# Mutations in an antibody Fv against a fungal ubiquitin-like domain

The target is a ubiquitin-like domain-containing protein from Tulasnella calospora MUT 4182.

Target sequence: MSDFKLIVTDKLGRQVTVTANPSTTVDQLKELVADKTGLSGPEIILGKKNTYVIYSNGTATLSNYKIDERTPLFMRQ

Starting Fv, numbered sequentially along each chain: VH: DVHLQESGPGLVKPSQSLSLTCYVTGYSITSSGAWTWIRQFPGNKLEWMGYISSTGKTYYNPSLKNRISITRDTSKNQFFLKLNSVTAEDTASYYCAAVIPKESYFFSYWGQGTTLTVSS VL: QIVLTQSPAIMSASPGEKVTLTCSASSTLEYGILYWYQQKPGSSPKLWIYSTSNLASGVPARFSGSGSGTSYSLTISSLEAEDGASYFCHQSNKNPRTFGGGTKLEIK

Folding the sequences together gives this model.
Amino acid sequence: MSDFKLIVTDKLGRQVTVTANPSTTVDQLKELVADKTGLSGPEIILGKKNTYVIYSNGTATLSNYKIDERTPLFMRQ
Amino acid sequence: DVHLQESGPGLVKPSQSLSLTCYVTGYSITSSGAWTWIRQFPGNKLEWMGYISSTGKTYYNPSLKNRISITRDTSKNQFFLKLNSVTAEDTASYYCAAVIPKESYFFSYWGQGTTLTVSS
Amino acid sequence: QIVLTQSPAIMSASPGEKVTLTCSASSTLEYGILYWYQQKPGSSPKLWIYSTSNLASGVPARFSGSGSGTSYSLTISSLEAEDGASYFCHQSNKNPRTFGGGTKLEIK
Repeated sequence: MSDFKLIVTDKLGRQVTVTANPSTTVDQLKELVADKTGLSGPEIILGKKNTYVIYSNGTATLSNYKIDERTPLFMRQ
Repeated sequence: DVHLQESGPGLVKPSQSLSLTCYVTGYSITSSGAWTWIRQFPGNKLEWMGYISSTGKTYYNPSLKNRISITRDTSKNQFFLKLNSVTAEDTASYYCAAVIPKESYFFSYWGQGTTLTVSS
Repeated sequence: QIVLTQSPAIMSASPGEKVTLTCSASSTLEYGILYWYQQKPGSSPKLWIYSTSNLASGVPARFSGSGSGTSYSLTISSLEAEDGASYFCHQSNKNPRTFGGGTKLEIK
């Protein structure tokens, strides 16, 4: 499995880039975002940018959700 | 329904360690959430002590860093608090709590609390 | 550490009155996100208002929350006797998570 970068945008338009791979879980991705932003990870909600899709299953992997380096991500609390 | 229940000794002598167990039913502690310890002092002040995440990572209040340990046993669906070198200032009601994210919001669940007295 | 200040520590009001409780943060809360808990004697705190303005399940419509930056409030439009409790504000934007010192609302 190869690592790839994901861009996560918040509701203020700020962006953070994290490195993940297809076996990364949604909960692990929240922790990566939290580490870069100083925010509390468990209260982060991740979704697909410009859609209504919420990645709510924290134990699901990025591959389970078909998330790859081309998937624009959105976060809020 | 998610239910949390604290269990512990009630009384601890100064300089000893306090140990508390949180029994969780209705939800797996390996699912998304923050598995949290909070205490409430006489006079009602609340202090967040720390949590263990669903992935097993811990986050502690810096005021307690050298004394606190939060661990879990996922096979029993339990998580634990250990606080070393206690003094009378650690006398409080201790709560276990969970912050569980749902789609667009989260639920906060608290145990009923257990009073712990530090006295010689 | 983000310090949340609630003042006064004790407030009294009569049924039917409008009551506003305040919470001041030592620094701007990210996204304007603050929580309120209600606690009655002998019970654990209950989440009352989440994300500044959203009522938790079962919370009566007379409650509302507002605020941004460093200034937040909980308002009861027409006080009921059952609203007597301690109210705590809480932030979980950043660790360590913190609570305000609480305001005890007493019913006259």

All structures and effects on binding described here are computed predictions, not measurements.

## 1. VH G33R/VL N93T

Relative to the starting design, VH G33R/VL N93T makes the predicted interaction much weaker. VH G33, in CDR-H1, only grazes target P42, while VL N93, in CDR-L3, forms a backbone-to-backbone hydrogen bond with target S40. The variant has no reliable pose, so neither mutation can be singled out. The starting design remains the incumbent.

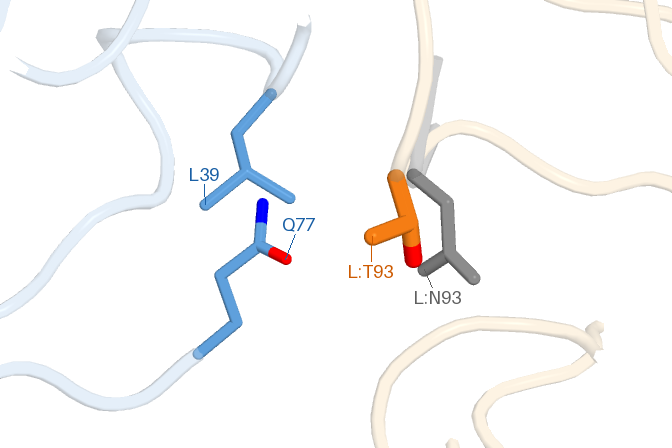
VL N93T near target L39 and Q77, with the old side chain gray, the new one orange and target residues blue. In every panel, a dashed line is a polar contact in that particular model; only those that persist from model to model count as bonds in the text.

## 2. VH F106N/VL R97Y

VH F106N/VL R97Y is expected to weaken the complex greatly. VH F106, in CDR-H3, has no persistent target contact, but VL R97, in CDR-L3, hydrogen-bonds to target S40 and forms a salt bridge with the helical E43. Tyrosine cannot supply that charge, which may explain why the binder is no longer placed with confidence.

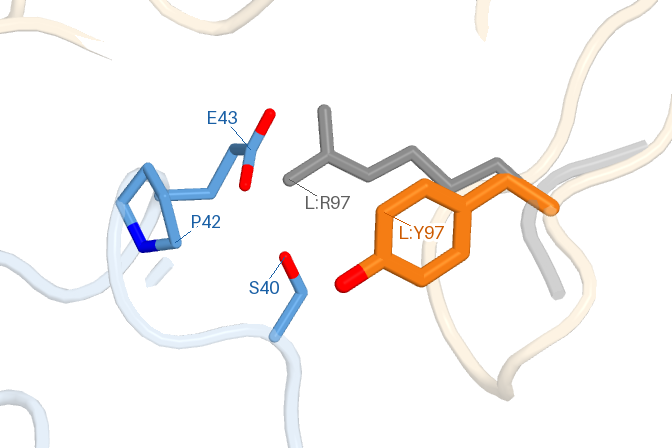
VL R97Y overlaid on the incumbent's pose, with target S40, P42 and E43.

## 3. VH A34I/Y51T and VL N95D/R97F

For the variant combining VH A34I/Y51T with VL N95D/R97F, predicted affinity declines sharply. VH A34 and Y51 both pack against target P42, and the mutations reshape that nonpolar seat. The VL changes remove the salt bridge to target E43 and add an acid nearby. Any of these could account for the lack of a dependable pose.

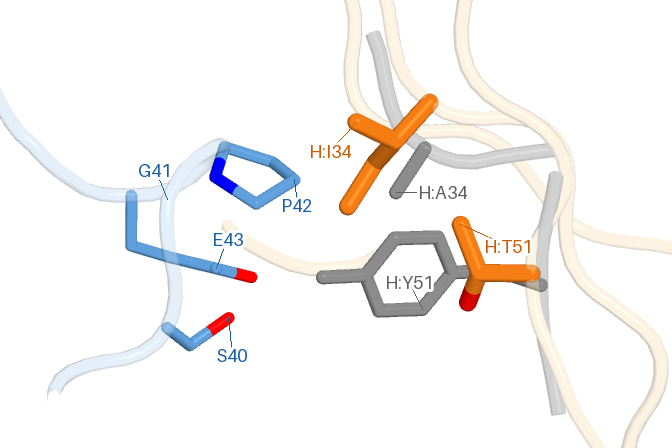
VH A34I/Y51T overlaid on the incumbent's pose, with target S40, G41, P42 and E43.

## 4. VH Y105W/VL S92N

VH Y105W/VL S92N substantially weakens the modelled interaction. VH Y105 only brushes target I45, and VL S92 lies at the edge of contact with target S40, E43 and Q77. Both replacements are larger, so crowding is possible, but these faint contacts do not explain why the pose becomes uncertain.

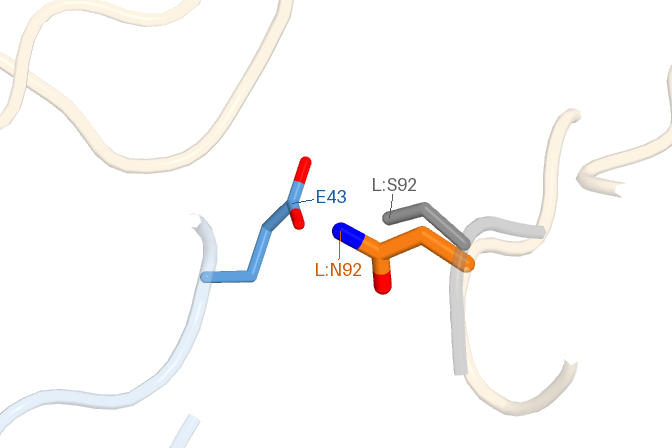
VL S92N overlaid on the incumbent's pose, beside target E43.

## 5. VH V99I/P101L/S104R and VL R97W

With VH V99I/P101L/S104R and VL R97W, the binder is predicted to hold the target far less firmly. In the incumbent's CDR-H3, V99 packs against target E43, P101 skims target K30 and P42, and the S104 backbone bonds to target R76. No credible pose emerges. Losing proline may loosen the loop, and losing VL R97 again deprives target E43 of its positive partner.

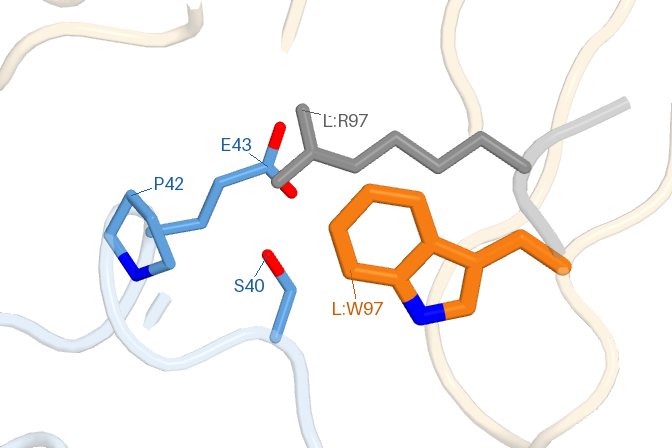
VL R97W with target S40, P42 and E43.

## 6. VL L34R/R97Y

The predicted outcome of VL L34R/R97Y is a more stable complex. VL L34, in CDR-L1, has no lasting target contact. Arginine there forms a salt bridge with target E43, bonds to its backbone and packs against both E43 and Q77. VL Y97 gives up the original salt bridge, but bonds to the backbone of target G38 and L39 and rests on S40.

VL Y35 also gains a hydrogen bond and packing with target E43, while the contacts of VH E103 with target S56 and VL N93 with target S40 lapse. Comparison with variant 2 suggests that position 97 can give up its charge when another arginine serves target E43. This variant becomes the incumbent.

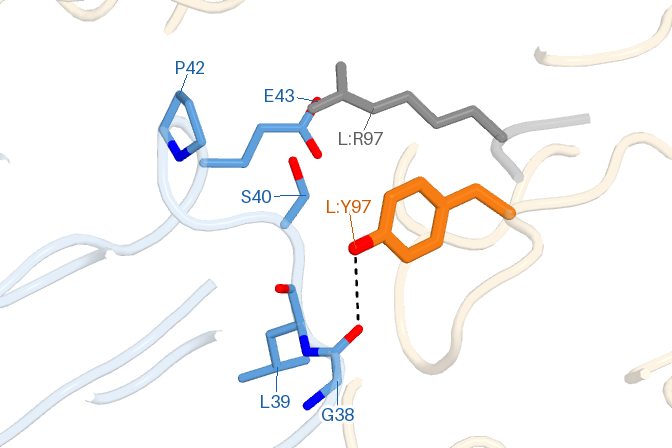
VL R97Y with target G38, L39, S40, P42 and E43.

## 7. VH A34D/S104G and VL Y35K/Y97D

Relative to the incumbent, VH A34D/S104G with VL Y35K/Y97D makes the predicted interaction much weaker. VH A34 packs against target P42, VL Y35 bonds to target E43, and VL Y97 engages the target's G38–S40 loop, whereas VH S104 makes little contact. The pose is unresolved, plausibly because the new aspartates sit poorly against a proline and near a glutamate.

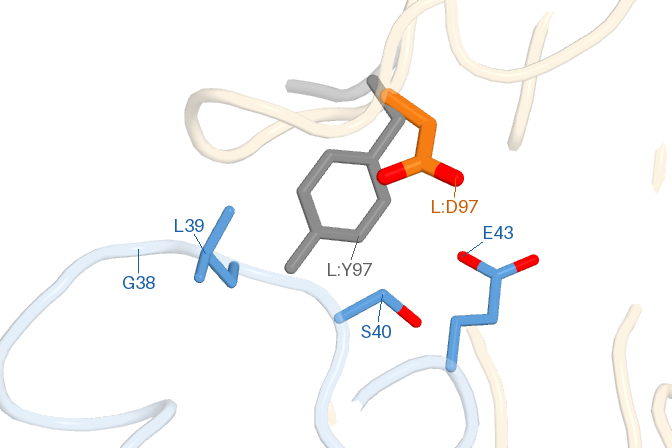
VL Y97D overlaid on the incumbent's pose, with target G38, L39, S40 and E43.

## 8. VH A34V/F106T and VL R34N/Y97T

VH A34V/F106T with VL R34N/Y97T is expected to weaken the complex severely. The variant enlarges VH A34 against target P42, removes the VH F106 ring that now packs on target E43 and I45, and shortens VL Y97. It also drops the VL R34 salt bridge to target E43. With no trustworthy pose, these effects cannot be separated.

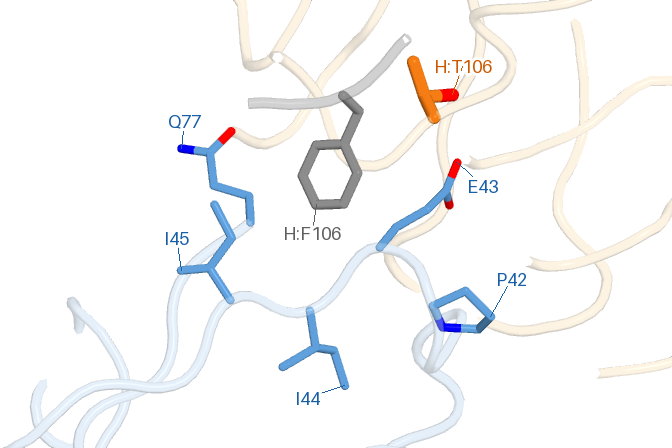
VH F106T overlaid on the incumbent's pose, with target P42, E43, I44, I45 and Q77.

## 9. VH V99I/VL Y97W

For the VH V99I/VL Y97W variant, predicted affinity improves greatly. VH I99 packs against target E43 as valine does. VL W97 trades the tyrosine's bonds to the target G38 and L39 backbone for one to S40. In CDR-L1, VL Y31 moves from target D10 to K11 and R76, VL E30 gains a backbone bond to target K11, and VL R34 loses its bond to the target E43 backbone.

The larger side chains may seat the Fv better, although the contacts do not clearly account for so large a gain. Both mutations also occur in variant 5, which lacks VL R34 and has other CDR-H3 changes, so their value appears to depend on context. Both are carried forward.

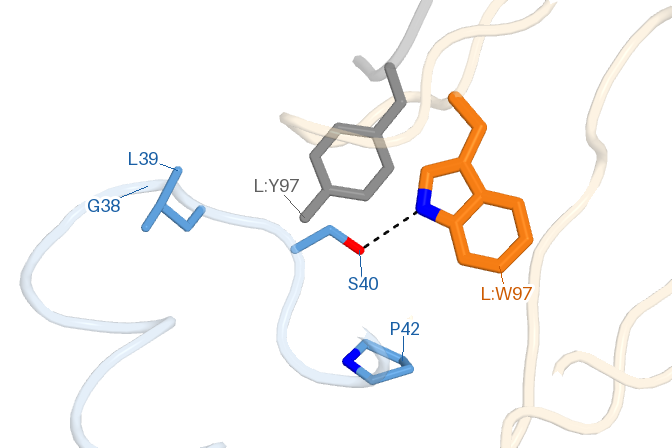
VL Y97W with target G38, L39, S40 and P42.

## 10. VH T55S/Y59F and VL R34Y/W97F

VH T55S/Y59F with VL R34Y/W97F markedly weakens the modelled interaction. In CDR-H2, T55 bonds to and packs against target E31, while Y59 is peripheral. The VL mutations remove the salt bridge to target E43 and the indole that bonds to target S40. These losses look more serious than the conservative VH changes, but no firm pose is available to confirm this.

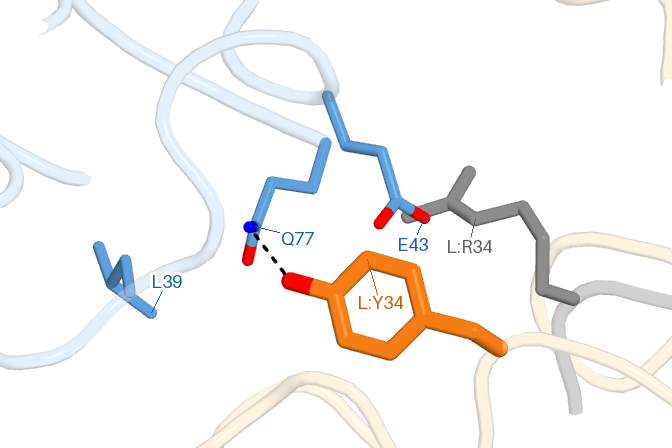
VL R34Y with target L39, E43 and Q77.

## 11. VH G33R/S104Y/F106N and VL N95E

With VH G33R/S104Y/F106N and VL N95E, the binder is predicted to hold the target more firmly. Where glycine makes no stable contact, VH R33 bonds to the backbone of target P42 and I44 and packs against P42 and K30, despite sharing the lysine's charge. VH Y104 reaches target I54 and forms a backbone bond to R76. VH N106 exchanges aromatic packing for hydrogen bonds to the side chain and backbone of target E43.

VL E95 adds packing and a backbone bond to the hydrogen bond that asparagine makes with target S40. VL S92 now engages target S40 and E43, while VH S32 loses target D27 and VH I99 eases away from target E43. The gain plausibly reflects better pairing of the target's exposed polar groups, but belongs to the set as a whole. All four mutations enter the incumbent, including two seen in the unsuccessful variants 1 and 2.

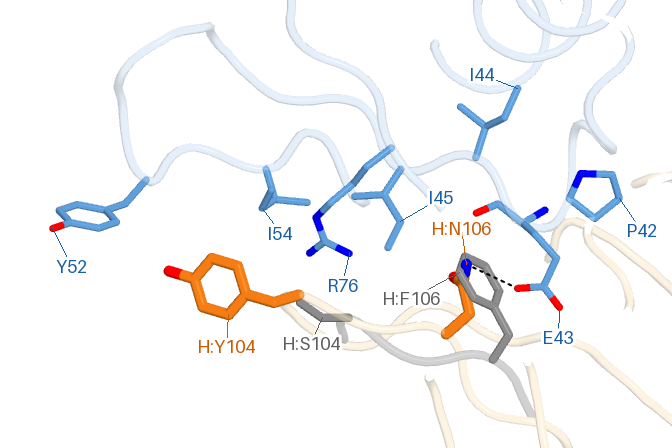
VH S104Y/F106N with target P42, E43, I44, I45, Y52, I54 and R76.

## 12. VH S54R/N106I

The predicted outcome of VH S54R/N106I is a strongly destabilized complex. VH S54, in CDR-H2, hydrogen-bonds to target D27; arginine offers a complementary charge but may be too long for the site. Isoleucine at VH 106 cannot reproduce the asparagine side chain's bonding to target E43. The variant has no well-defined pose.

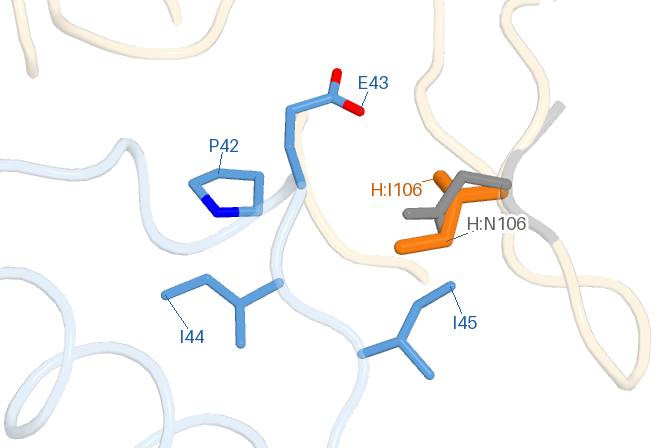
VH N106I with target P42, E43, I44 and I45.

## 13. VH Y104A/VL Y31G

Relative to the incumbent, VH Y104A/VL Y31G makes the predicted interaction much weaker. VH A104 keeps the backbone bond to target R76 but loses packing against I54. VL G31 barely reaches target Q77, where tyrosine covers K11, R76 and Q77. VL E30 also loses its bond to target K11, and VL R34 shifts its hydrogen bond to the target Q77 backbone. The pose survives, so lost aromatic packing is the likely cost, though each ring's share is unknown.

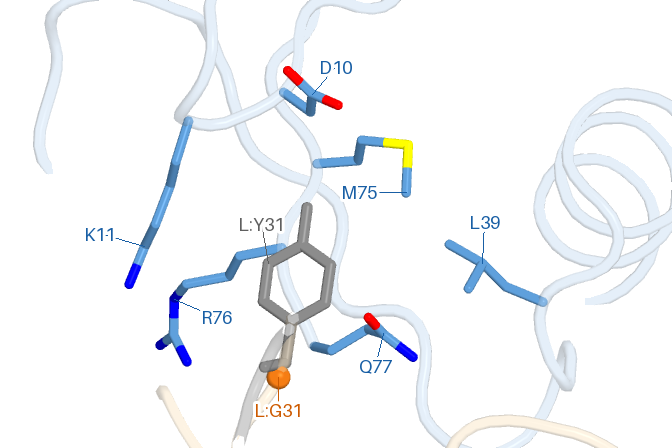
VL Y31G with target D10, K11, L39, M75, R76 and Q77.

## 14. VH S54K/VL S92N

VH S54K/VL S92N is expected to weaken the complex greatly. VH S54 bonds to target D27, and VL S92 now bonds to target S40 and E43. No convincing pose remains. Together with variants 4 and 12, this suggests limited room at these serines, although neither is mutated alone.

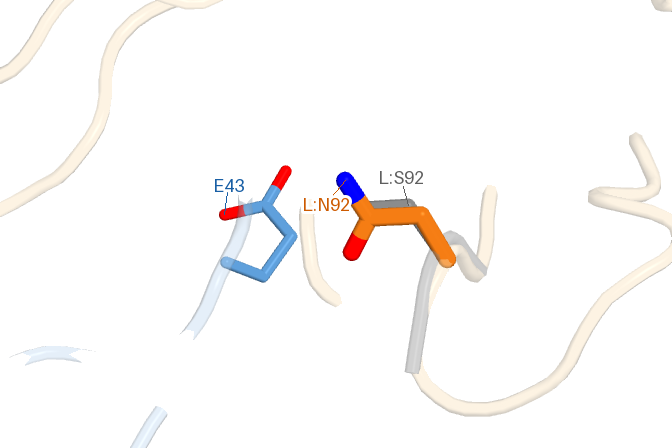
VL S92N overlaid on the incumbent's pose, beside target E43.

## 15. VH R33G/F107Y and VL N93T/E95D

For the variant combining VH R33G/F107Y with VL N93T/E95D, predicted affinity declines. Glycine at VH 33 forfeits the contacts with target K30, P42 and I44, and VH 107 stays out of contact. VL T93 keeps its backbone-to-backbone bond with target S40 but loses Q77. The shorter VL D95 still contacts target S40, though no longer through its own backbone.

VL S92 loses its bond to target S40 and VL W97 its packing on P42. VH S32 regains target D27, and VH E103 packs against target I54 and S56. These gains apparently do not offset the thinner contact around target S40–I44.

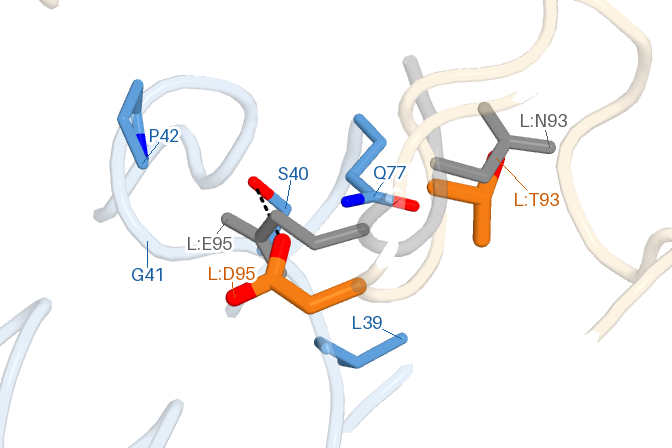
VL N93T/E95D with target L39, S40, G41, P42 and Q77.

## 16. VH A34N/VL R34Y

VH A34N/VL R34Y sharply weakens the modelled interaction. A larger, polar residue replaces the alanine against target P42, and a neutral ring replaces the arginine that binds target E43 and Q77. The binder cannot be placed reliably, as in every earlier variant that replaces either residue.

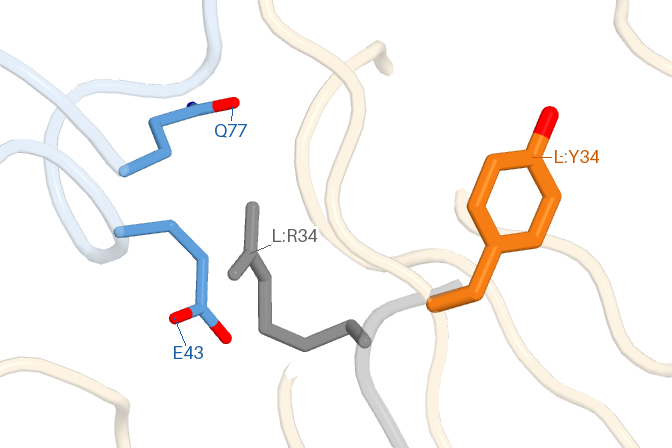
VL R34Y overlaid on the incumbent's pose, with target E43 and Q77.

## 17. VH S54F/Y105V and VL R34D/N93I

With VH S54F/Y105V and VL R34D/N93I, the binder is predicted to hold the target far less firmly. VH F54 has no hydroxyl for target D27, and VL D34 puts a like charge where arginine pairs with target E43. VH Y105 only grazes target I45, while VL N93 bonds through its backbone to target S40 and Q77. The charge reversal is a likely contributor, but the pose is too uncertain to show it.

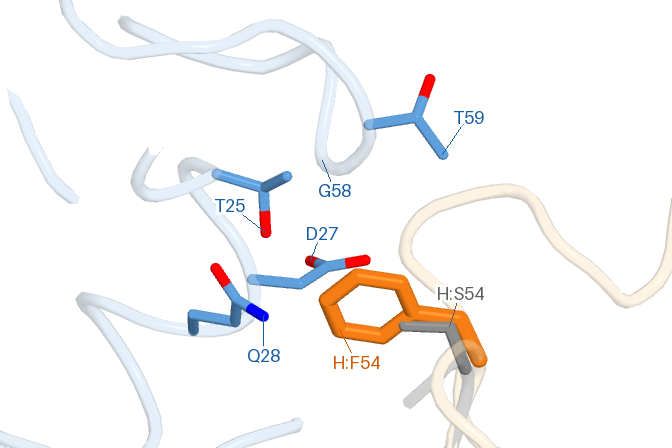
VH S54F overlaid on the incumbent's pose, with target T25, D27, Q28, G58 and T59.

## 18. VH I99R/VL N93Y

The predicted outcome of VH I99R/VL N93Y is a far less stable complex, without a settled pose. VH I99 lightly touches target P42 and E43, and VL N93 supplies backbone bonds to target S40 and Q77. The bulkier residues may disturb their loops, and an extra positive charge near target E43 does not rescue the pair.

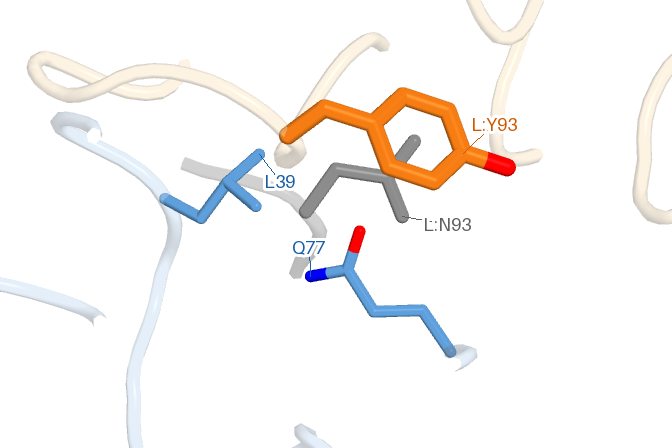
VL N93Y with target L39 and Q77.

## The best design and what the target wants

Variant 11 is the best design, carrying VH G33R/V99I/S104Y/F106N and VL L34R/N95E/R97W. Its interface is modelled with confidence, and its predicted binding is far stronger than that of the starting Fv.

Final Fv: VH: DVHLQESGPGLVKPSQSLSLTCYVTGYSITSSRAWTWIRQFPGNKLEWMGYISSTGKTYYNPSLKNRISITRDTSKNQFFLKLNSVTAEDTASYYCAAIIPKEYYNFSYWGQGTTLTVSS VL: QIVLTQSPAIMSASPGEKVTLTCSASSTLEYGIRYWYQQKPGSSPKLWIYSTSNLASGVPARFSGSGSGTSYSLTISSLEAEDGASYFCHQSNKEPWTFGGGTKLEIK

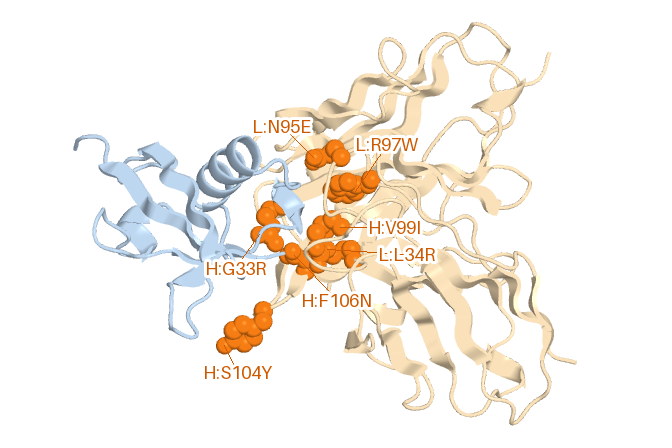
The final complex, with the target pale blue, the binder pale orange and the side chains that differ from the start as orange spheres.

The predictions favor an interface centered on target S40–I44. Target E43 is best served by an arginine, here VL R34, supported by hydrogen bonds from VL Y35, VL S92 and VH N106. Target S40 pairs with the CDR-L3 backbone and with VL E95 and W97. Target P42 suits a small VH A34 flanked by the rings of VH Y51 and VL W97, with VH R33 reaching the exposed target backbone.

Around this center, the predictions favor aromatic packing from VL Y31 on target K11, R76 and Q77, and from VH Y104 on target I54. Small hydroxyl residues at VH 53–55 meet target D27 and E31, while salt bridges join VH K57 to target D35 and VL E30 to target R14.

The predictions disfavor leaving target E43 without a positive partner, enlarging VH A34, VH S54 or VL S92, and stripping away the two flanking tyrosines. Every variant changes several residues, so these preferences are inferences, and a mutation that fares poorly in one combination may be worth testing in another.